The starting design is a 69-residue helical minibinder against a Trm112 family protein from Cellvibrionales.

Target sequence: MNIQDYLDILRCPHCTAENKGLLSEVKSDWLGCSDCGRQYPMVEGIPVMLPEEGDKWQGVAASELPTISEHDRFVNSTD

Starting design: MNIREKFKEYQYTFLDVVERIVKERFRDKEDSEEIDELFREAEEAADSGDAEKFKEYILKLLDKIKEIQ

Predicted starting complex, target first:
Amino acid sequence: MNIQDYLDILRCPHCTAENKGLLSEVKSDWLGCSDCGRQYPMVEGIPVMLPEEGDKWQGVAASELPTISEHDRFVNSTD
Amino acid sequence: MNIREKFKEYQYTFLDVVERIVKERFRDKEDSEEIDELFREAEEAADSGDAEKFKEYILKLLDKIKEIQ
């Protein structure tokens, strides 16, 4: 069992209205909101449900999303 | 912020998401000591850097949420 097996109960942190904010796995280790287009990576199996991550990747085509290794390098470049 | 502190931030943020879901679904129900304990255990695992234990408790919390649906 992994956290992505529970997407039916998770919701986009931006979309707080009733029956909105359903998340789906749009690419390996990426979750996307079907209502607002915000997207959140999963790092070591944990969805990064931070508003700034959702904003950063909003509306970005799945082919343009970095792999989680590329995302990890970006995050890990700060000492 | 180092990588360790950043991952801990991700764990706490996700735990907050789960807590909101629990509060919505259990709004009219009595407090559950079992659920409170699972939250405490998940927080302790995040603090200690035990990612496997954190995942274990998060999954137990998510299972509890699904049982109530």
């Amino acid at each position: 069992m992994n956290i992505q097996d529970y997407l039916d109960i998770l919701r986009c942190p931006h979309c707080t209205a009733e029956n909105k904010g359903l998340l789906s796995e749009v690419k390996s280790d990426w979750l996307g909101c079907s209502d607002c287009g915000r997207q959140y990576p999963m790092v070591e199996g944990i969805p990064v449900m931070l508003p700034e991550e959702g904003d950063k990747w909003q509306g970005v085509a799945a082919s343009e999303l970095p792999t989680i290794s590329e995302h990890d390098r970006f995050v890990n470049s700060t000492d | 912020m180092n990588i360790r502190e950043k991952f801990k931030e991700y764990q706490y943020t996700f735990l907050d998401v789960v807590e909101r879901i629990v509060k919505e679904r259990f709004r009219d129900k009595e407090d559950s000591e079992e659920i409170d304990e699972l939250f405490r255990e998940a927080e302790e695992a995040a603090d200690s850097g035990d990612a496997e234990k954190f995942k274990e408790y998060i999954l137990k919390l998510l299972d509890k949420i699904k049982e109530i649906q």

The binder engages with its first and third helices. In helix 1, Phe7, Tyr10, Thr13, Phe14 and Val17 cover a largely hydrophobic target loop running from Val43 to Leu50. In helix 3, Leu59, Leu62, Ile65 and Lys66 lie against the target's N-terminal stretch, notably Tyr6 and Ile9. Every structure and outcome here is computed from a model of the interface, not measured.

## Variant 1

The interaction made by the I3R/L59K variant is predicted to keep roughly the strength of the starting design. Arg3 adds a salt bridge to target Asp72, while Lys59 retains only Met1 of the N-terminal target residues that leucine covered. Gain and loss may cancel, and the starting design stays.

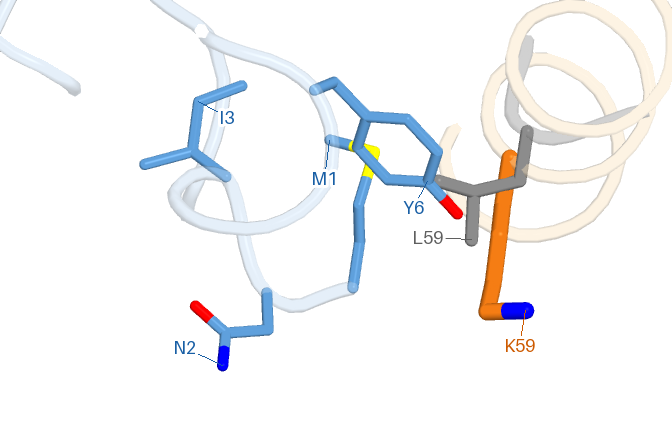
L59K beside target Met1, Asn2, Ile3 and Tyr6, with the old side chain gray, the new one orange and target residues blue. In every panel, a dashed line is a polar contact in that particular model; only those that persist from model to model count as bonds in the text.

## Variant 2

Here's what M1R/F14Q/V17T/F54Y does to this binder: it sharply lowers predicted affinity. The model cannot place the variant reliably, so its contacts are unknown. Previously, Phe14 sat among target Ile3, Leu10, Ile46, Pro47 and Met49, with Val17 on Met49 and Phe54 on Ile46. Making all three more polar plausibly undermines this hydrophobic patch.

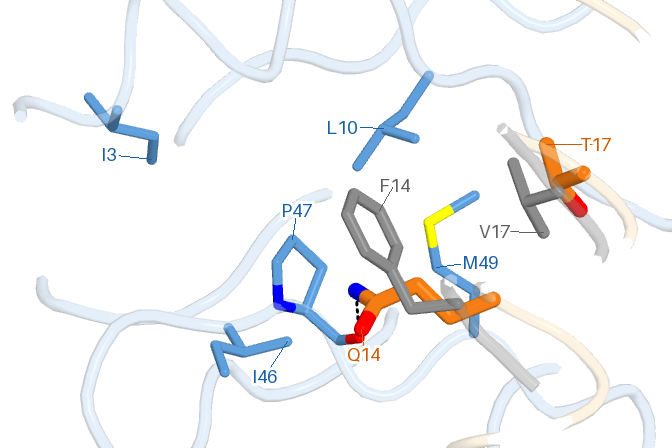
F14Q and V17T with target Ile3, Leu10, Ile46, Pro47 and Met49.

## Variant 3

By the model's reckoning, the F7M/E9R/T13V/L59K variant is a stronger binder than the starting design. Glu9 sat near the like charge of target Glu52; Arg9 forms a salt bridge with it and rests against Leu50. Val13 reaches target Met49 as well as Leu50, Met7 keeps phenylalanine's partners, and Lys59 again retains only target Met1. Relieved repulsion and a more hydrophobic position 13 are likely contributors, though neither is isolated. This becomes the best design so far.

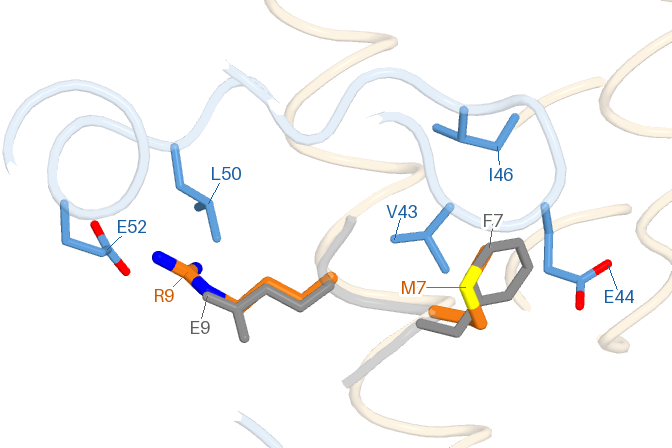
F7M and E9R with target Val43, Glu44, Ile46, Leu50 and Glu52.

## Variant 4

The K6Q/F14V interaction is predicted to lose much of its strength against the best design so far. Gln6 drops lysine's hydrogen bond to the backbone of target Val75. Val14 touches only target Ile46, giving up Leu10, Pro47 and Met49. Valine is probably too small to fill the ring's space, although either change could contribute.

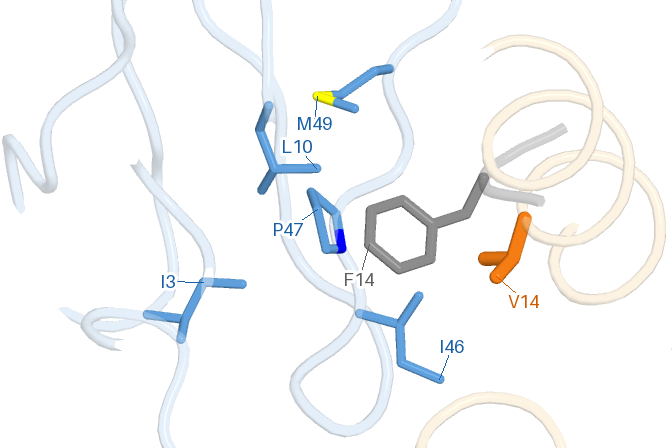
F14V with target Ile3, Leu10, Ile46, Pro47 and Met49.

## Variant 5

Y10I/F14Y/K59F/D63L lowers this binder's predicted affinity. Ile10 loses target Val43, Tyr14 loses target Leu10 and Met49, and Leu63 cannot make aspartate's hydrogen bond to target Tyr6. Phe59 gains target Ile3 and Tyr6, apparently without compensating. Even an added hydroxyl may be unwelcome in the hydrophobic surroundings of position 14.

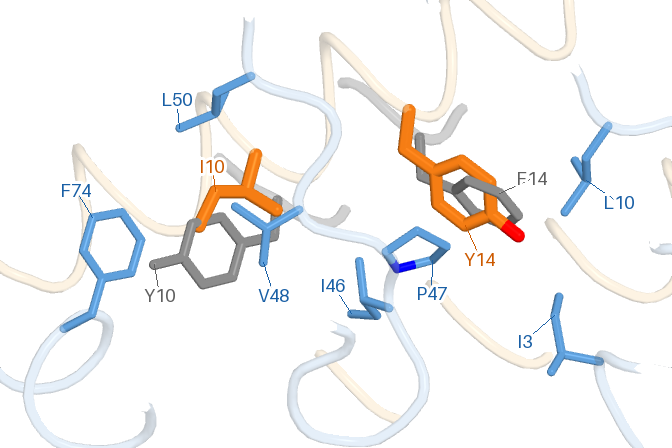
F14Y and Y10I with target residues including Leu10, Ile46, Pro47, Val48 and Leu50.

## Variant 6

By the model's reckoning, the I3V/I65V variant binds about as well as the best design so far, which stays in place. Val3 meets target Asn76, which isoleucine only grazed, and Val65 holds the contact with target Ile9. Both positions seem to tolerate a smaller hydrophobic side chain.

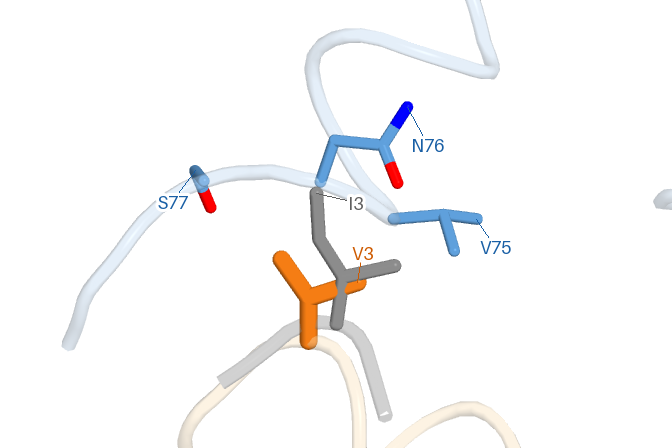
I3V with target Val75, Asn76 and Ser77.

## Variant 7

The interaction made by the M1S/A51V variant gains predicted strength over the best design so far, and both changes are kept. The binder's first residue shifts from brushing target Thr78 to brushing Asp79. Val51 lightly touches target Glu44 and Ile46, where alanine had no steady contact, and binder Lys55 now meets Ile46. Such faint contacts do not fully explain the gain.

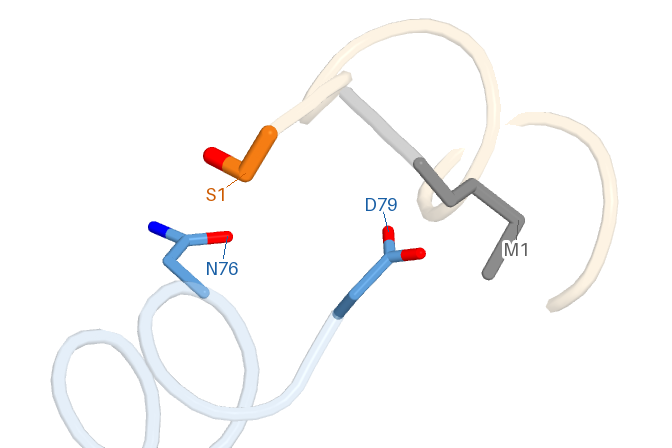
M1S with target Asn76 and Asp79, the old binder laid onto the new pose.

## Variant 8

K6M/I58L leaves this binder's predicted affinity about unchanged, and is not adopted. Met6 gives up the backbone hydrogen bond to target Val75 and only skims that residue, while Leu58 touches target Met1 as isoleucine did. The hydrogen bond appears dispensable, which points toward F14V as the larger problem in variant 4.

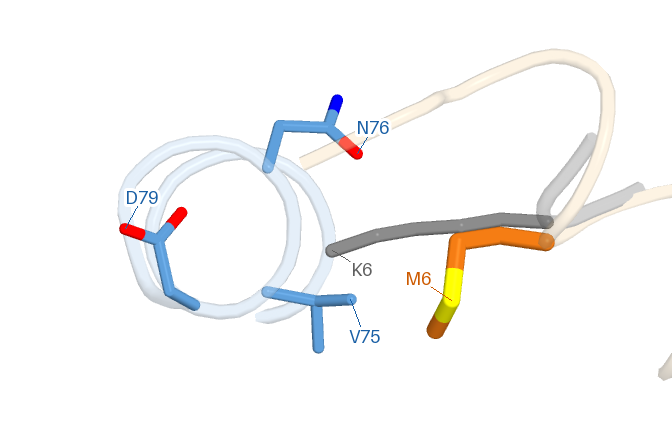
K6M with target Val75, Asn76 and Asp79.

## Variant 9

The model rates the E24K/I58V variant a stronger binder than the best design so far, so it takes over. Glu24 had no steady partner, whereas Lys24 donates a hydrogen bond to the backbone of target Thr16. Val58 stays on target Met1. Elsewhere, binder Ser1 hydrogen-bonds to target Asp79, Gln11 meets target Ile46, and Phe14 trades target Met49 for Tyr6. The benefit may come from this broader resettling as much as from the lysine.

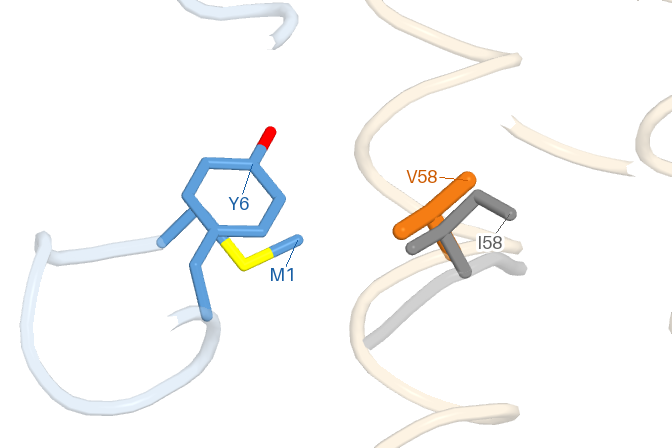
I58V with target Met1 and Tyr6.

## Variant 10

The Y10F/Q11W interaction is predicted to be far weaker than that of the best design so far. Phe10 keeps target Val48 and Leu50 and adds Val75, while Trp11 touches target Ile46 as glutamine did. Binder Ser1 loses its bond to target Asp79, but the contacts hardly explain so large a drop. The missing hydroxyl or tryptophan's bulk could be responsible.

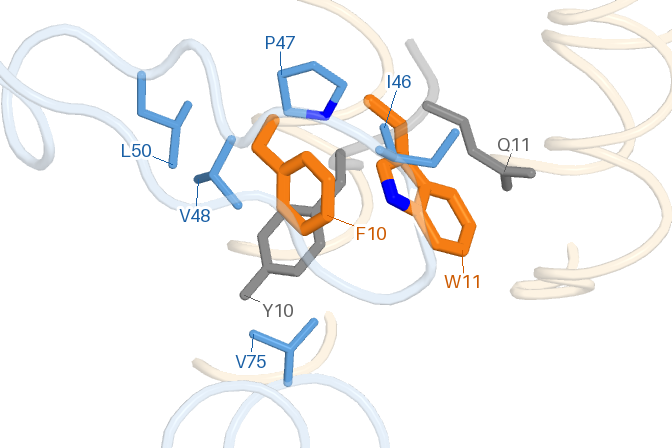
Y10F and Q11W with target Ile46, Pro47, Val48, Leu50 and Val75.

## Variant 11

Here's what S1N/R9Q/V18A/K59Q does: it lowers predicted affinity. Gln9 and Gln59 give up salt bridges to target Glu52 and Asp5 respectively, and Asn1 loses serine's hydrogen bond to target Asp79. Ala18 moves from the fringe of target Leu10 to Ile9. Releasing these acidic target residues together is a plausible cause.

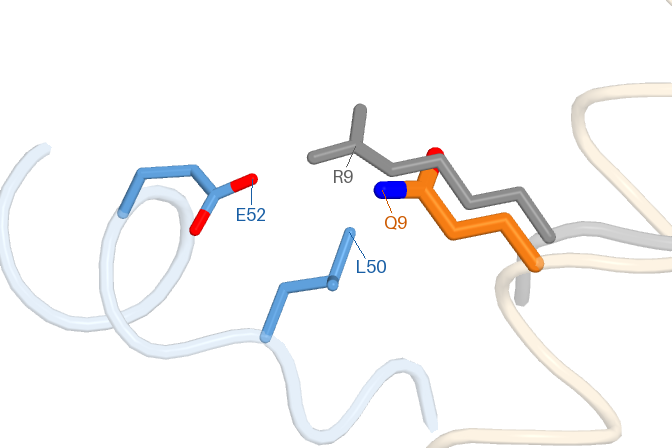
R9Q with target Leu50 and Glu52.

## Variant 12

By the model's reckoning, the V51R/L62M variant is a weaker binder than the best design so far. Arg51 forms a salt bridge with target Glu44, which valine only brushed, and Met62 adds target Leu10 to Tyr6 and Ile9. However, binder Ser1, Gln11 and Phe14 lose target Asp79, Ile46 and Tyr6 respectively. The longer side chains may buy local contacts at the expense of the overall fit.

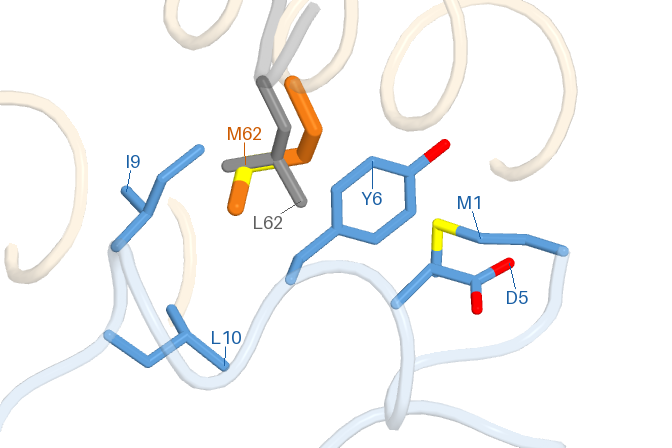
L62M with target Met1, Asp5, Tyr6, Ile9 and Leu10.

## Variant 13

The interaction made by the I65D/K66E variant suffers a large predicted loss of strength against the best design so far. Asp65 all but leaves target Ile9, and Glu66 forfeits lysine's salt bridge to target Asp8. The likely problem is twofold: a charge faces a hydrophobic side chain, and the new acids sit near an acidic one.

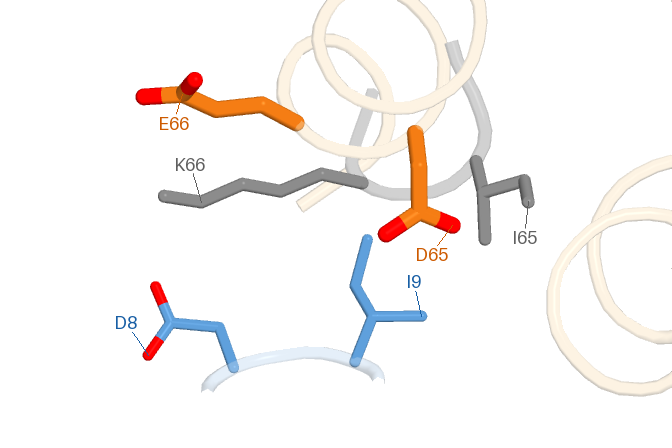
K66E and I65D with target Asp8 and Ile9.

## Variant 14

K6I/R9G/K24F/F54L keeps predicted affinity about where it was, and the best design so far stands. Ile6 rests on target Val75 but loses lysine's bond to its backbone and the salt bridge to Asp79. Gly9 and Phe24 make no steady contact, and Leu54 only grazes target Ile46. New contacts from binder Phe14 and Lys55 to target Met1 may compensate. The polar links at positions 6, 9 and 24 do not appear essential.

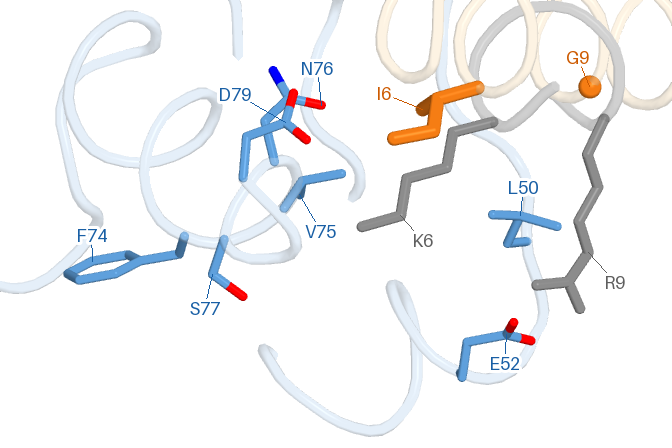
K6I and R9G with target residues including Leu50, Glu52, Val75 and Asp79.

## Variant 15

The model makes the K24I/K59E variant a weaker binder than the best design so far. Ile24 loses the backbone bond to target Thr16. Glu59 hydrogen-bonds to target Tyr6 but gives up the salt bridge to Asp5. Since variant 14 tolerates losing Lys24, the charge reversal near Asp5 is the likelier cause.

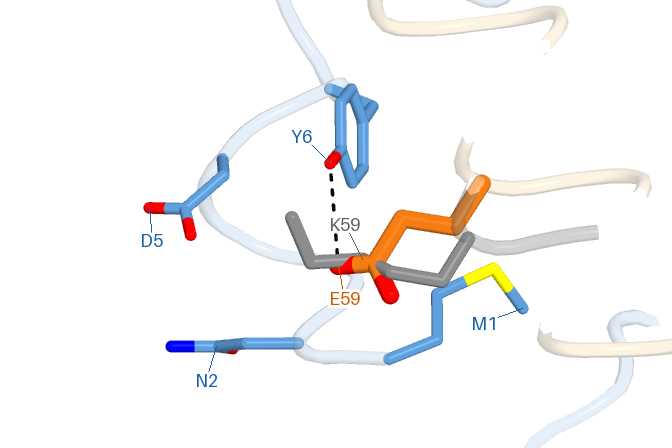
K59E with target Met1, Asn2, Asp5 and Tyr6.

## Variant 16

The I3P/K6R interaction is predicted to gain strength over the best design so far, and both changes carry forward. Arg6 keeps the salt bridge to target Asp79 and replaces the backbone bond to Val75 with side-on contact there and a hydrogen bond to Asn76. Pro3 touches target Asn76 more lightly than isoleucine did. Arginine's broad guanidinium group probably suits these neighboring partners, though proline may also help by stiffening the start of helix 1.

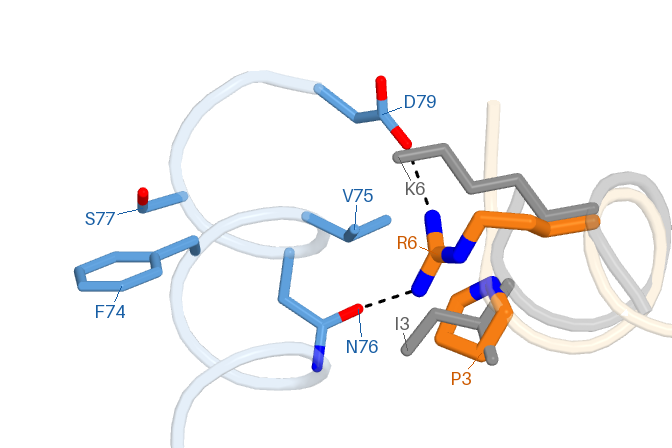
K6R and I3P with target residues including Val75, Asn76 and Asp79.

## Variant 17

Here's what R6Q/V58T does to this binder: it greatly lowers predicted affinity. Gln6 stays against target Val75 but loses Asn76 and Asp79. Thr58, similar in size to valine but polar, nearly loses target Met1. Position 6 has tolerated uncharged hydrophobic residues, so lost charge may not be the whole explanation; glutamine itself or the hydroxyl at position 58 could be at fault.

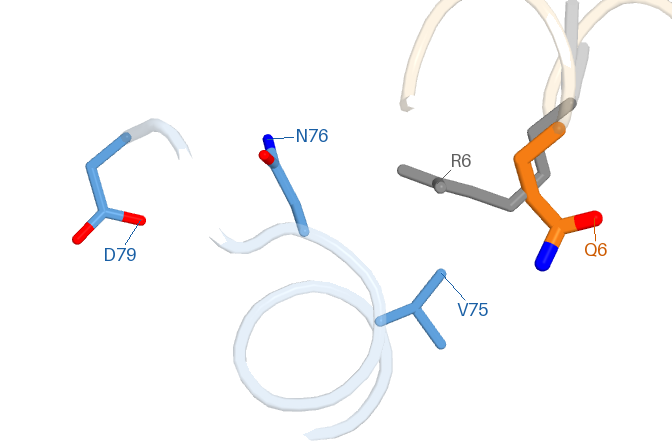
R6Q with target Val75, Asn76 and Asp79.

## Variant 18

By the model's reckoning, the Q11R/F54Y variant binds more weakly than the best design so far. Both positions still touch target Ile46, but now offer that hydrophobic residue a charge and a hydroxyl. Binder Ile21 also loses target Ile9, and Lys24 its bond to target Thr16. Poorly accommodated polar groups beside Ile46 are a reasonable, unconfirmed explanation.

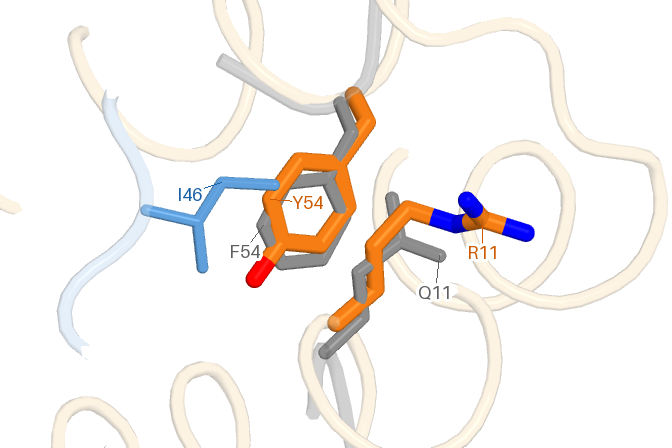
Q11R and F54Y with target Ile46.

## Variant 19

The interaction made by the R9E/V13Y/V17L/F54W variant is predicted to fall far below the best design so far. Glu9 turns the salt bridge with target Glu52 back into a like-charge pairing. Tyr13 adds target Pro51, and Leu17 and Trp54 keep target Met49 and Ile46, but binder Phe14 loses target Tyr6 and Ile46. Repulsion and crowding by larger side chains probably combine.

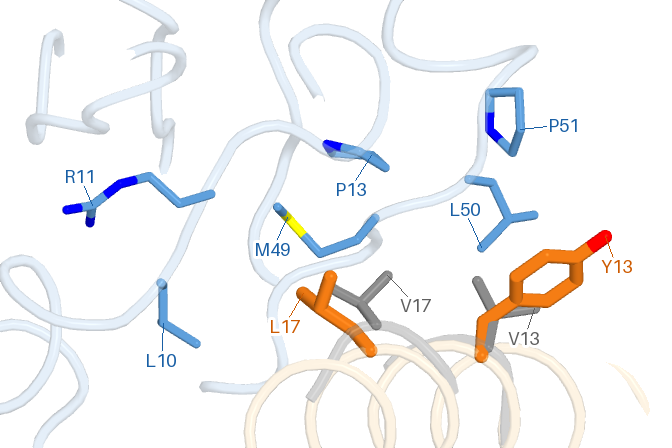
V13Y and V17L with target residues including Leu10, Met49, Leu50 and Pro51.

## What the predictions favor

The best design overall is variant 16, which carries M1S/I3P/K6R/F7M/E9R/T13V/E24K/A51V/I58V/L59K. Its interface is modeled with confidence, and it is predicted to bind far more strongly than the starting design.

Final design: SNPRERMKRYQYVFLDVVERIVKKRFRDKEDSEEIDELFREAEEAADSGDVEKFKEYVKKLLDKIKEIQ

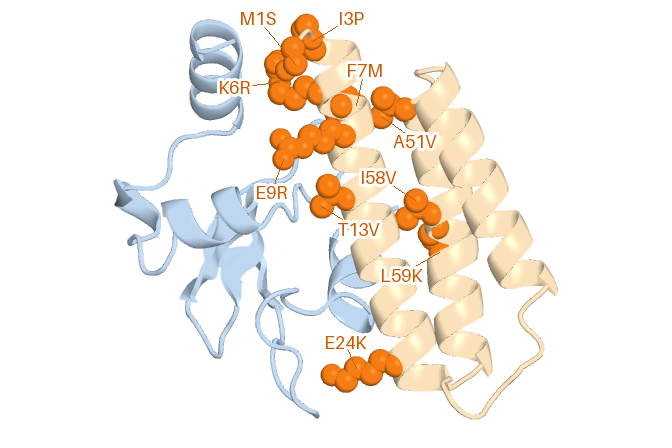
The whole final complex, with the target pale blue, the binder pale orange and side chains that differ from the start as orange spheres.

The predictions favor a closely fitted hydrophobic center. Binder Phe14, among target Tyr6, Leu10, Ile46 and Pro47, looks most important: every variant replacing it fares worse, though always alongside other changes. Around it, keep Met7, Tyr10, Val13 and Val17 over the target's Val43 to Leu50 loop, and Gln11 and Phe54 beside target Ile46. Binder Ile21, Leu62 and Ile65 supply aliphatic cover for target Ile9, and position 58 suits valine or a similar aliphatic residue against target Met1.

At the rim, the predictions favor basic side chains facing the target's acids: Arg6 toward Asp79, Arg9 toward Glu52, Lys59 toward Asp5 and Lys66 toward Asp8. Binder Ser1 and Lys24 add hydrogen bonds. Several of these links can be lost at little predicted cost, so avoiding repulsion may matter more than securing every salt bridge.

Avoid acids at binder positions 9, 59, 65 and 66, and be wary of glutamine at 6, added polarity at 14, 54 and 58, and extra bulk at 11, 13 and 54. Judge each new contact by what it displaces, because a variant can gain a salt bridge and still be predicted to bind more weakly.